The binder, an antibody Fv, covers a largely helical surface of an ORF6C domain-containing protein from Lysinibacillus, where arginines and tyrosines lie beside short stretches of loop.

Target sequence: MPVLQQGECRRLRTAIGARIYQLTTIKGAQGPLYKALYSALKERYHVDSYSSIHPKDLQDAIRFVESWKG

Starting binder: VH: QVQLKESGPGLVAPSQSLSITCTVSGFSLTSNDVHWVRQPPGKGLEWLGVIFIGGNPLYNSALMSRLSINRDNSKSQVFLKLNSLQTDDTAIYYCAREPVDKDVDLDYWGQGTLVTVSA VL: DIQMTQSPASLSASVGETVTITCRASENIRNFLAWYQHKQGKSPQLLVYNANNLAEGVPSRFSGSGSGTQFSLKINSLQPEDFGSYYCQHDDDLLITFGGGTKLEIK

Folding the sequences together gives this model.
């Protein structure tokens, strides 16, 4: 089963970080949002780690992250 | 040539704040993430956090209440601030880059700066 | 958070010997594992990325292997410049964790 390459994981990581920062700049609030978004990704793609997302789903994952509400 | 150089205060008293500047050259902060890593005396490497190409930081959860990372792209500088210092914050502090367009990890490191927290 | 357990903590060997250092992750990290060399008074140096790819300029006597939760760094024909500390590092799940380190000393 193909999974994200390291560069693809970095692109998704960058999107995740950017989205959390858009939702809040309060450091105490970022941790819970990070964990919630990470869990949402695992649930959406039925994986145990975001790095196990199929490469065909990378752009969908980035769009999901960019629109994620918290 | 890719270079990173840390500049810090050397000696700081407990309960005060630590500020370290990482000055970079040979690469852009808009295409490379910059990480902070420290090594306490006689101990291993500890990751502190990162500032991503978009300017947003992410922190080690154990330290995030005391830690902030910022940058100034026009000066090619990344800043580390650690508040409420304790003696076990004594360490050599490094900055290191992670390129976003390559499949490598922390490929270039600064020389490190020793910070001693002592009364 | 993912824990990295590195072993041995210290190792004595002679020039010309072959040594192996291991790193275990508490969760599957696929091949997202790097190895660094850190000599006293110097900055850390990337040796291996993605578990088995040598970084630029690293001698071929270094090799990395493993995937999932078990990883090894092998150094063939130790040279005097190879003594120092070695760290594994992962960055899966958006957090970076270093192993506890292995100090490689001259026997």
């Amino acid at each position: 089963m193909p999974v994200l390459q390291q560069g693809e994981c970095r692109r998704l990581r960058t999107a995740i970080g950017a989205r959390i920062y858009q939702l809040t700049t309060i450091k105490g609030a970022q941790g819970p949002l990070y964990k919630a978004l990470y869990s949402a990704l695992k649930e959406r793609y039925h994986v145990d780690s975001y790095s196990s997302i199929h490469p065909k789903d990378l752009q969908d994952a980035i769009r999901f992250v960019e629109s994620w509400k918290g | 040539q890719v270079q990173l150089k840390e500049s810090g205060p050397g000696l700081v008293a407990p309960s005060q704040s630590l500020s370290i500047t990482c000055t970079v050259s040979g690469f852009s902060l808009t295409s490379n993430d910059v990480h902070w890593v420290r090594q306490p005396p006689g101990k291993g490497l500890e990751w502190l956090g990162v500032i991503f190409i978009g300017g947003n930081p992410l922190y080690n959860s154990a330290l995030m209440s005391r830690l902030s990372i910022n940058r100034d792209n026009s000066k090619s500088q990344v800043f580390l601030k650690l508040n409420s210092l304790q003696t076990d914050d004594t360490a050599i502090y490094y900055c290191a880059r992670e390129p976003v367009d390559k499949d490598v990890d922390l490929d270039y490191w600064g020389q490190g700066t020793l910070v001693t927290v002592s009364a | 958070d993912i824990q990295m357990t590195q072993s041995p903590a210290s190792l004595s060997a002679s020039v010309g010997e072959t040594v192996t250092i291991t790193c275990r992750a508490s969760e599957n990290i696929r091949n997202f594992l790097a190895w660094y060399q850190h000599k006293q008074g110097k900055s850390p140096q990337l040796l291996v990325y993605n578990a088995n790819n040598l970084a630029e300029g690293v001698p071929s006597r270094f090799s990395g292997s493993g995937s999932g939760t078990q990883f090894s760094l092998k150094i063939n024909s130790l040279q005097p410049e190879d003594f120092g500390s070695y760290y594994c590092q992962h960055d899966d799940d958006l957090l970076i964790t270093f192993g506890g380190g292995t100090k490689l000393e001259i026997k």

Every structure and binding outcome described here is computed, not measured. Binder residues are marked VH or VL, and unmarked residues belong to the target. Numbering runs sequentially along each chain. Each mutant is built on the current lead, initially the starting binder.

## Mutant 1

Glutamate goes in place of VH Lys102 (CDR-H3), whose backbone hydrogen-bonds to Arg10, and glutamine in place of VL Asn50 (CDR-L2), which packs and hydrogen-bonds with Gln6. We expect much stronger binding, and both mutations are kept. VH Glu102 retains the backbone bond, VL Gln50 only grazes Gln5 and Gln6, and VH Val100 now meets Arg11. An acid may suit this arginine-rich surface better than lysine, although the two effects are not separated here.

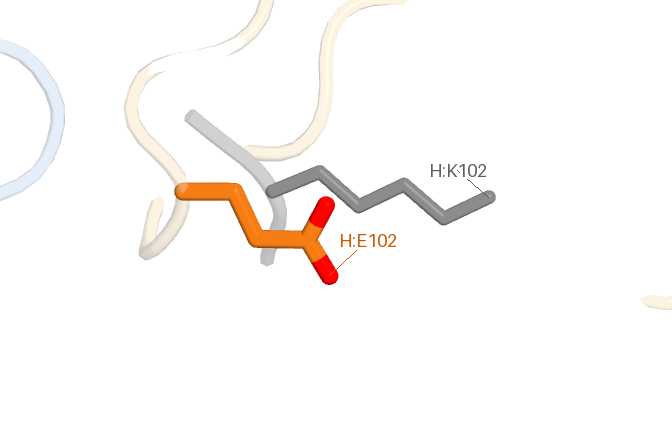
Glutamate in place of VH Lys102, with old side chains gray, new ones orange and target residues blue in all close-ups, though none is near enough to appear here. In every panel, a dashed line is a polar contact in that particular model; the description keeps to bonds found in a majority of the models.

## Mutant 2

Leucine replaces VH Gly54 (CDR-H2), which has no steady contact. In CDR-L3, glutamate replaces VL Asp92, which brushes Tyr50 and Ser51, and serine replaces VL Asp93, which brushes Arg13. The binder is predicted to hold the target more firmly, and all three carry forward. VH Leu54 packs against Thr14 and Ala18, while VL Ser93 remains peripheral. VL Glu92 hydrogen-bonds to Ser51 and, through its backbone, to Arg13 and Tyr50. Added nonpolar packing and a longer polar reach may both contribute.

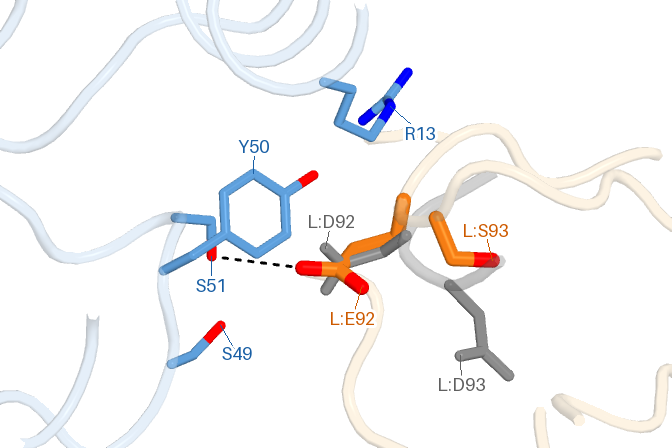
Glutamate and serine in place of VL Asp92 and Asp93, with Arg13, Tyr50 and Ser51.

## Mutant 3

Tyrosine goes in place of VH Asn56, which bonds to the Gly17 backbone and rests on Tyr21. Leucine replaces VH Asp103, which rests on Gln6 and bonds to the Gly7 backbone. Predicted affinity falls sharply, and neither is kept. The complex cannot be modelled reliably, so the new contacts are unknown. Both mutations remove a small polar group that fits against a helix, and either could be responsible.

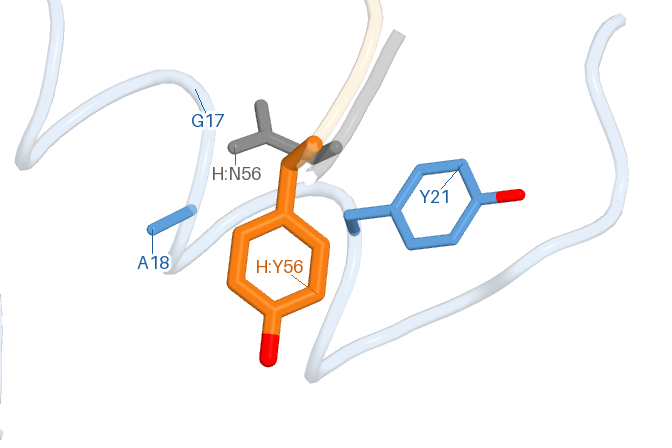
Tyrosine in place of VH Asn56, with Gly17, Ala18 and Tyr21.

## Mutant 4

Serine replaces VH Asn56, beside Gly17 and Tyr21, and asparagine replaces VL Phe32 (CDR-L1), which packs against Gln6 and Cys9. The computed result is a large loss, so the current lead stands. VH Ser56 still meets Tyr21 but bonds to the Ala18 backbone instead, while VL Asn32 merely skims Ser51. Lost nonpolar packing is a plausible cause, as is the rearranged contact of CDR-H2.

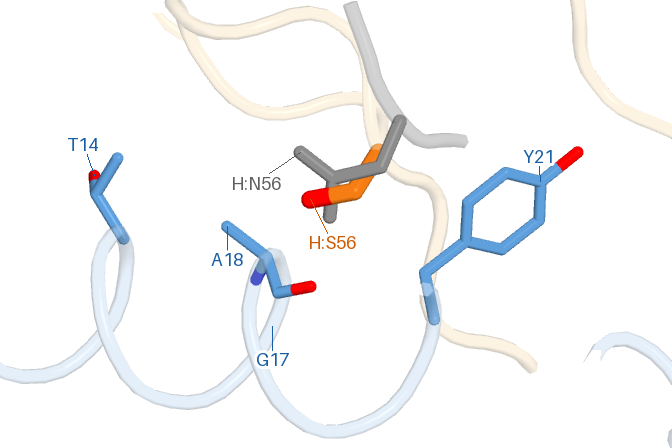
Serine in place of VH Asn56, with Thr14, Gly17, Ala18 and Tyr21.

## Mutant 5

Asparagine in place of VH Asp101 alters a residue that forms a salt bridge with Arg11. Predicted binding is flat, and the mutation is not adopted. The neutral amide hardly reaches Arg11, suggesting that the bridge adds little.

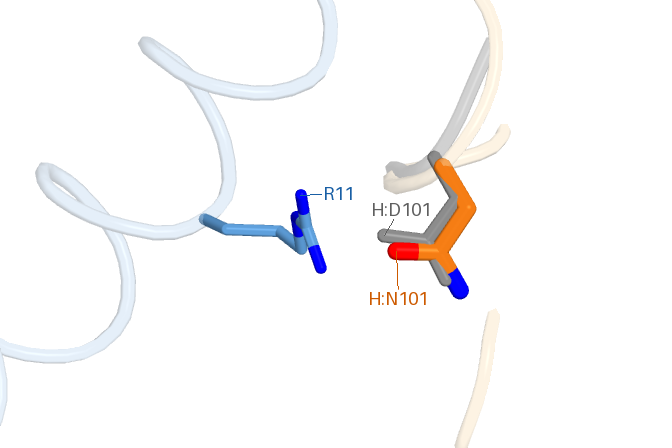
Asparagine in place of VH Asp101, with Arg11.

## Mutant 6

Glutamine goes in place of VH Phe52, a CDR-H2 residue without steady target contact. With it installed, the binder is predicted to be far superior and becomes the current lead. VH Gln52 lightly touches Arg13, Thr14 and Gly17, while VH Asn56 loses its bond to Gly17 and VH Leu58 leaves Tyr34. These contacts do not explain the gain. A flexible polar side chain may simply fit beside the helix more easily than a ring.

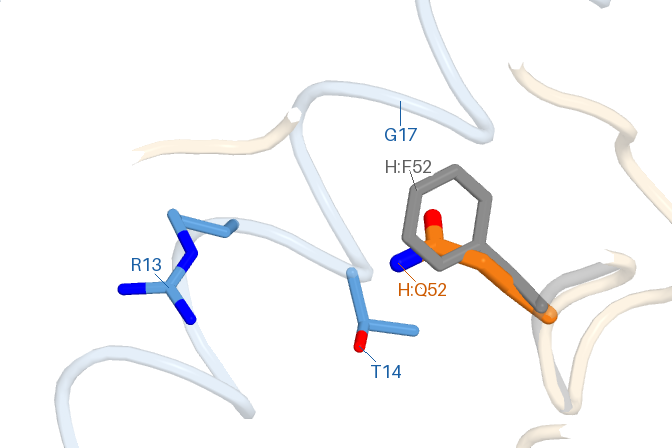
Glutamine in place of VH Phe52, with Arg13, Thr14 and Gly17.

## Mutant 7

Asparagine replaces VH Asp105, which bonds to Gln6 and bridges to Arg10. Isoleucine replaces VL Phe32, on Gln6 and Cys9, and methionine replaces VL Glu92, bonded to Tyr50 and Ser51. We expect binding on par with the current lead, which stays. VH Asn105 makes only faint contact, but VL Ile32 still packs against Gln6. VL Met92 keeps the backbone bond to Tyr50 and leans on Ser51. The packing may offset the lost polar contacts.

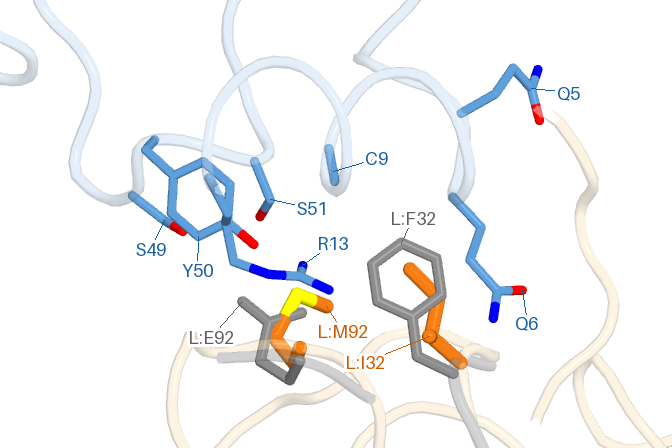
Methionine in place of VL Glu92 and isoleucine in place of VL Phe32, with Gln6, Cys9, Tyr50 and Ser51.

## Mutant 8

Aspartate replaces both VH Gln52, near Arg13, Thr14 and Gly17, and VH Glu102, backbone-bonded to Arg10. Proline replaces VL Arg30, which hydrogen-bonds to the backbones of Leu4 and Ser51. The modelled hold on the target is much less firm, and none is kept. VH Asp52 just grazes Thr14, and VH Asp102 retains its bond. VL Pro30 rests on Ser51 but cannot donate hydrogen bonds, a likely cost, though the shorter VH side chains may also matter.

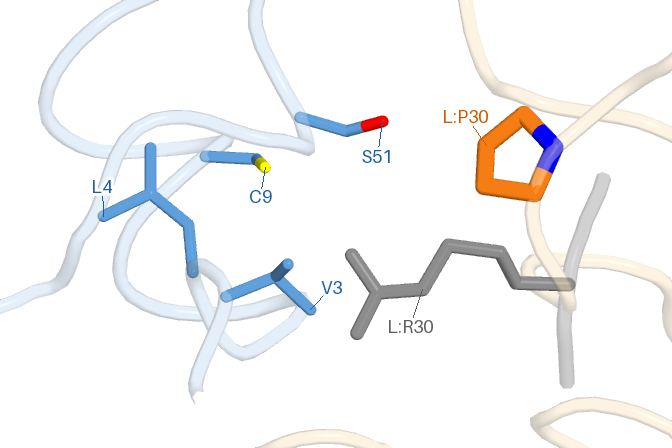
Proline in place of VL Arg30, with Val3, Leu4, Cys9 and Ser51.

## Mutant 9

Lysine goes in place of both VH Glu102, backbone-bonded to Arg10, and VL Arg30, bonded to Leu4 and Ser51. The variant loses much of its predicted affinity and is set aside. VL Lys30 engages Ser51 but not Leu4. VH Lys102 keeps its backbone bond, yet VH Pro99 loses its bond to Arg10 and VH Asp101 its bridge to Arg11. Positive charge may unsettle CDR-H3 beside these arginines.

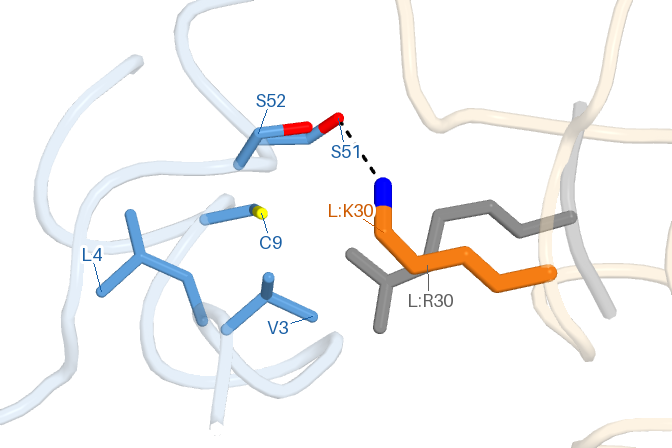
Lysine in place of VL Arg30, with Leu4, Ser51 and Ser52.

## Mutant 10

Lysine in place of VL Arg30, the partner of the Leu4 and Ser51 backbones, is now the only mutation. The computed result is a loss, and arginine stays. Lysine bonds to Ser52 instead, suggesting that charge cannot substitute for the guanidinium group's ability to span two carbonyls. The milder loss than in mutant 9 also implies that glutamate is preferable to lysine at VH 102.

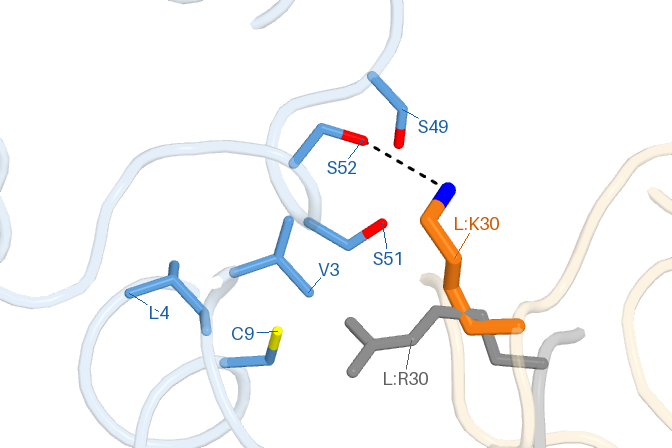
Lysine in place of VL Arg30, with Leu4, Ser49, Ser51 and Ser52.

## Mutant 11

Arginine replaces VH Glu98, which packs and forms a salt bridge with Arg10, and asparagine replaces VL Gln50, which brushes Gln6. Predicted binding is level with the current lead, which is retained. VL Asn50 is equally marginal, and VH Arg98 still packs against Arg10 despite the like charges of Arg10 and Arg13. The contacts do not explain this tolerance, though VH Asp103 gains a backbone bond to Arg10.

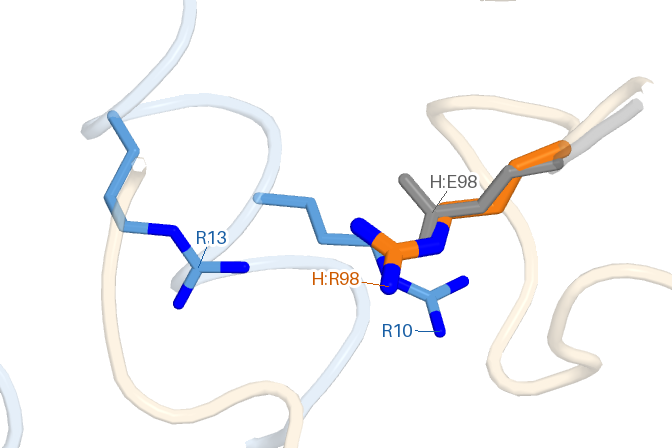
Arginine in place of VH Glu98, with Arg10 and Arg13.

## Mutant 12

Threonine goes in place of VL Arg30, bonded to Leu4 and Ser51. Glycine replaces VL Asp91, which bonds to Gln6 and bridges to Arg10 and Arg13. With these installed, the binder is predicted to be inferior, and both are dropped. VL Thr30 scarcely reaches Ser51, and VL Gly91 retains only a backbone bond to Arg13. Either loss of polar contacts could account for the decline.

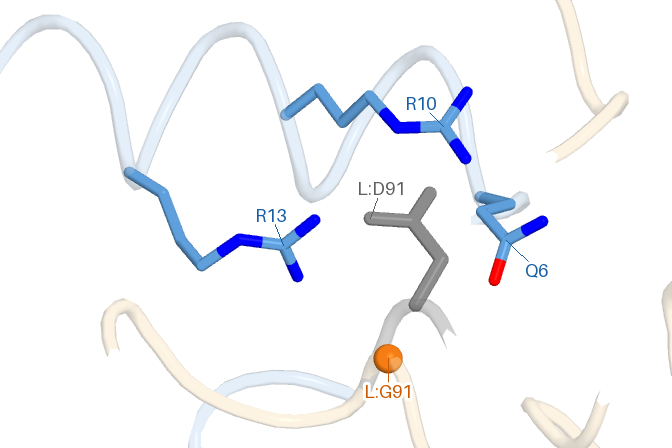
Glycine in place of VL Asp91, with Gln6, Arg10 and Arg13.

## Mutant 13

Asparagine in place of VH Asp101, which packs and pairs with Arg11, is tried on the current lead. We expect comparable binding, and aspartate stays. As in mutant 5, contact with Arg11 fades without evident cost, perhaps because water competes for this salt bridge.

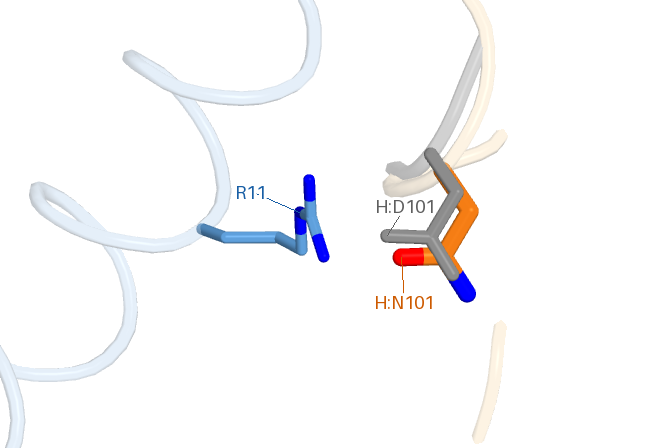
Asparagine in place of VH Asp101, with Arg11.

## Mutant 14

Threonine goes in place of VL Leu94, which packs against Arg13, Tyr34 and Tyr38. The binder is predicted to hold the target less firmly, so leucine remains. Threonine hydrogen-bonds to Tyr38, apparently too little to repay the lost nonpolar packing.

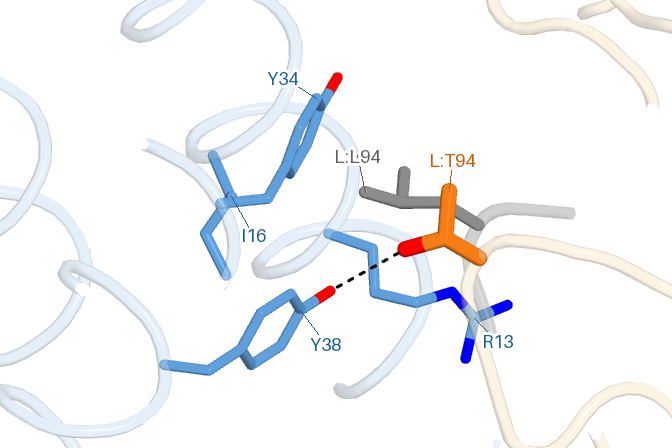
Threonine in place of VL Leu94, with Arg13, Ile16, Tyr34 and Tyr38.

## Mutant 15

Tryptophan replaces VH Glu98, paired with Arg10, and tyrosine replaces VL Leu94, set among Arg13, Tyr34 and Tyr38. Predicted affinity drops steeply, and neither is kept. VH Trp98 packs against Arg10 without a salt bridge, and VL Tyr94 meets only Tyr34. Since mutant 11 tolerates losing that bridge, poor fit of one or both rings is the likelier cause.

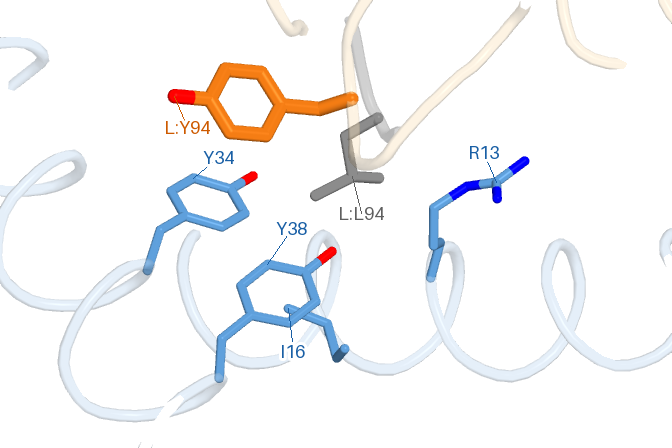
Tyrosine in place of VL Leu94, with Arg13, Ile16, Tyr34 and Tyr38.

## Mutant 16

Lysine goes in place of VH Val104, whose backbone hydrogen-bonds to Arg10. The computed result is a loss, and valine stays. That bond disappears, along with the VH Pro99 bond to Arg10 and the VH Asp101 bridge to Arg11. A long, positive side chain probably disturbs how CDR-H3 sits against the arginines.

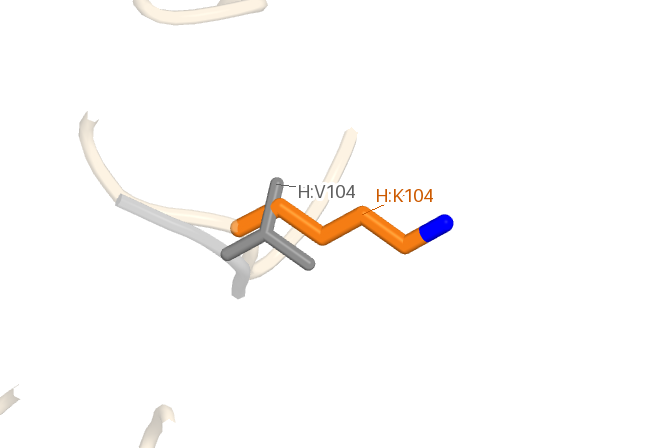
Lysine in place of VH Val104, with no target residue near enough to be drawn.

## What the predictions favor

The best design is mutant 6, with a confidently modelled interface and far stronger predicted binding than the start. It carries VH Gln52, Leu54 and Glu102, and VL Gln50, Glu92 and Ser93.

Final binder: VH: QVQLKESGPGLVAPSQSLSITCTVSGFSLTSNDVHWVRQPPGKGLEWLGVIQILGNPLYNSALMSRLSINRDNSKSQVFLKLNSLQTDDTAIYYCAREPVDEDVDLDYWGQGTLVTVSA VL: DIQMTQSPASLSASVGETVTITCRASENIRNFLAWYQHKQGKSPQLLVYQANNLAEGVPSRFSGSGSGTQFSLKINSLQPEDFGSYYCQHDESLLITFGGGTKLEIK

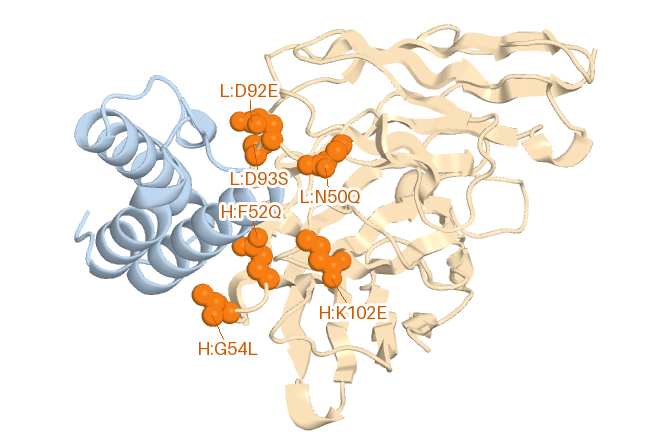
The final complex, with the target pale blue, the binder pale orange and side chains that differ from the start as orange spheres.

The predictions favor a CDR-H3 that surrounds Arg10 with backbone hydrogen bonds, with glutamate at VH 102 and valine at VH 104. Individual salt bridges seem to matter less, since those of VH 98, 101 and 105 can be lost at little predicted cost. Along the helix from Thr14 to Tyr21, glutamine is preferred to phenylalanine at VH 52, and VH Leu54 supplies packing. VH Asn56, VH Asp103 and VL Asp91 appear worth preserving, although none is tested alone.

Elsewhere, the models favor arginine at VL 30 for the Leu4 and Ser51 backbones, a nonpolar residue at VL 32 against Gln6, and leucine at VL 94 among Arg13, Tyr34 and Tyr38. They argue against lysine at VH 102, VH 104 or VL 30, and against trading the packing of VL Leu94 for a hydrogen bond. Less certainly, they also disfavor aromatic rings at VH 56, VH 98 and VL 94.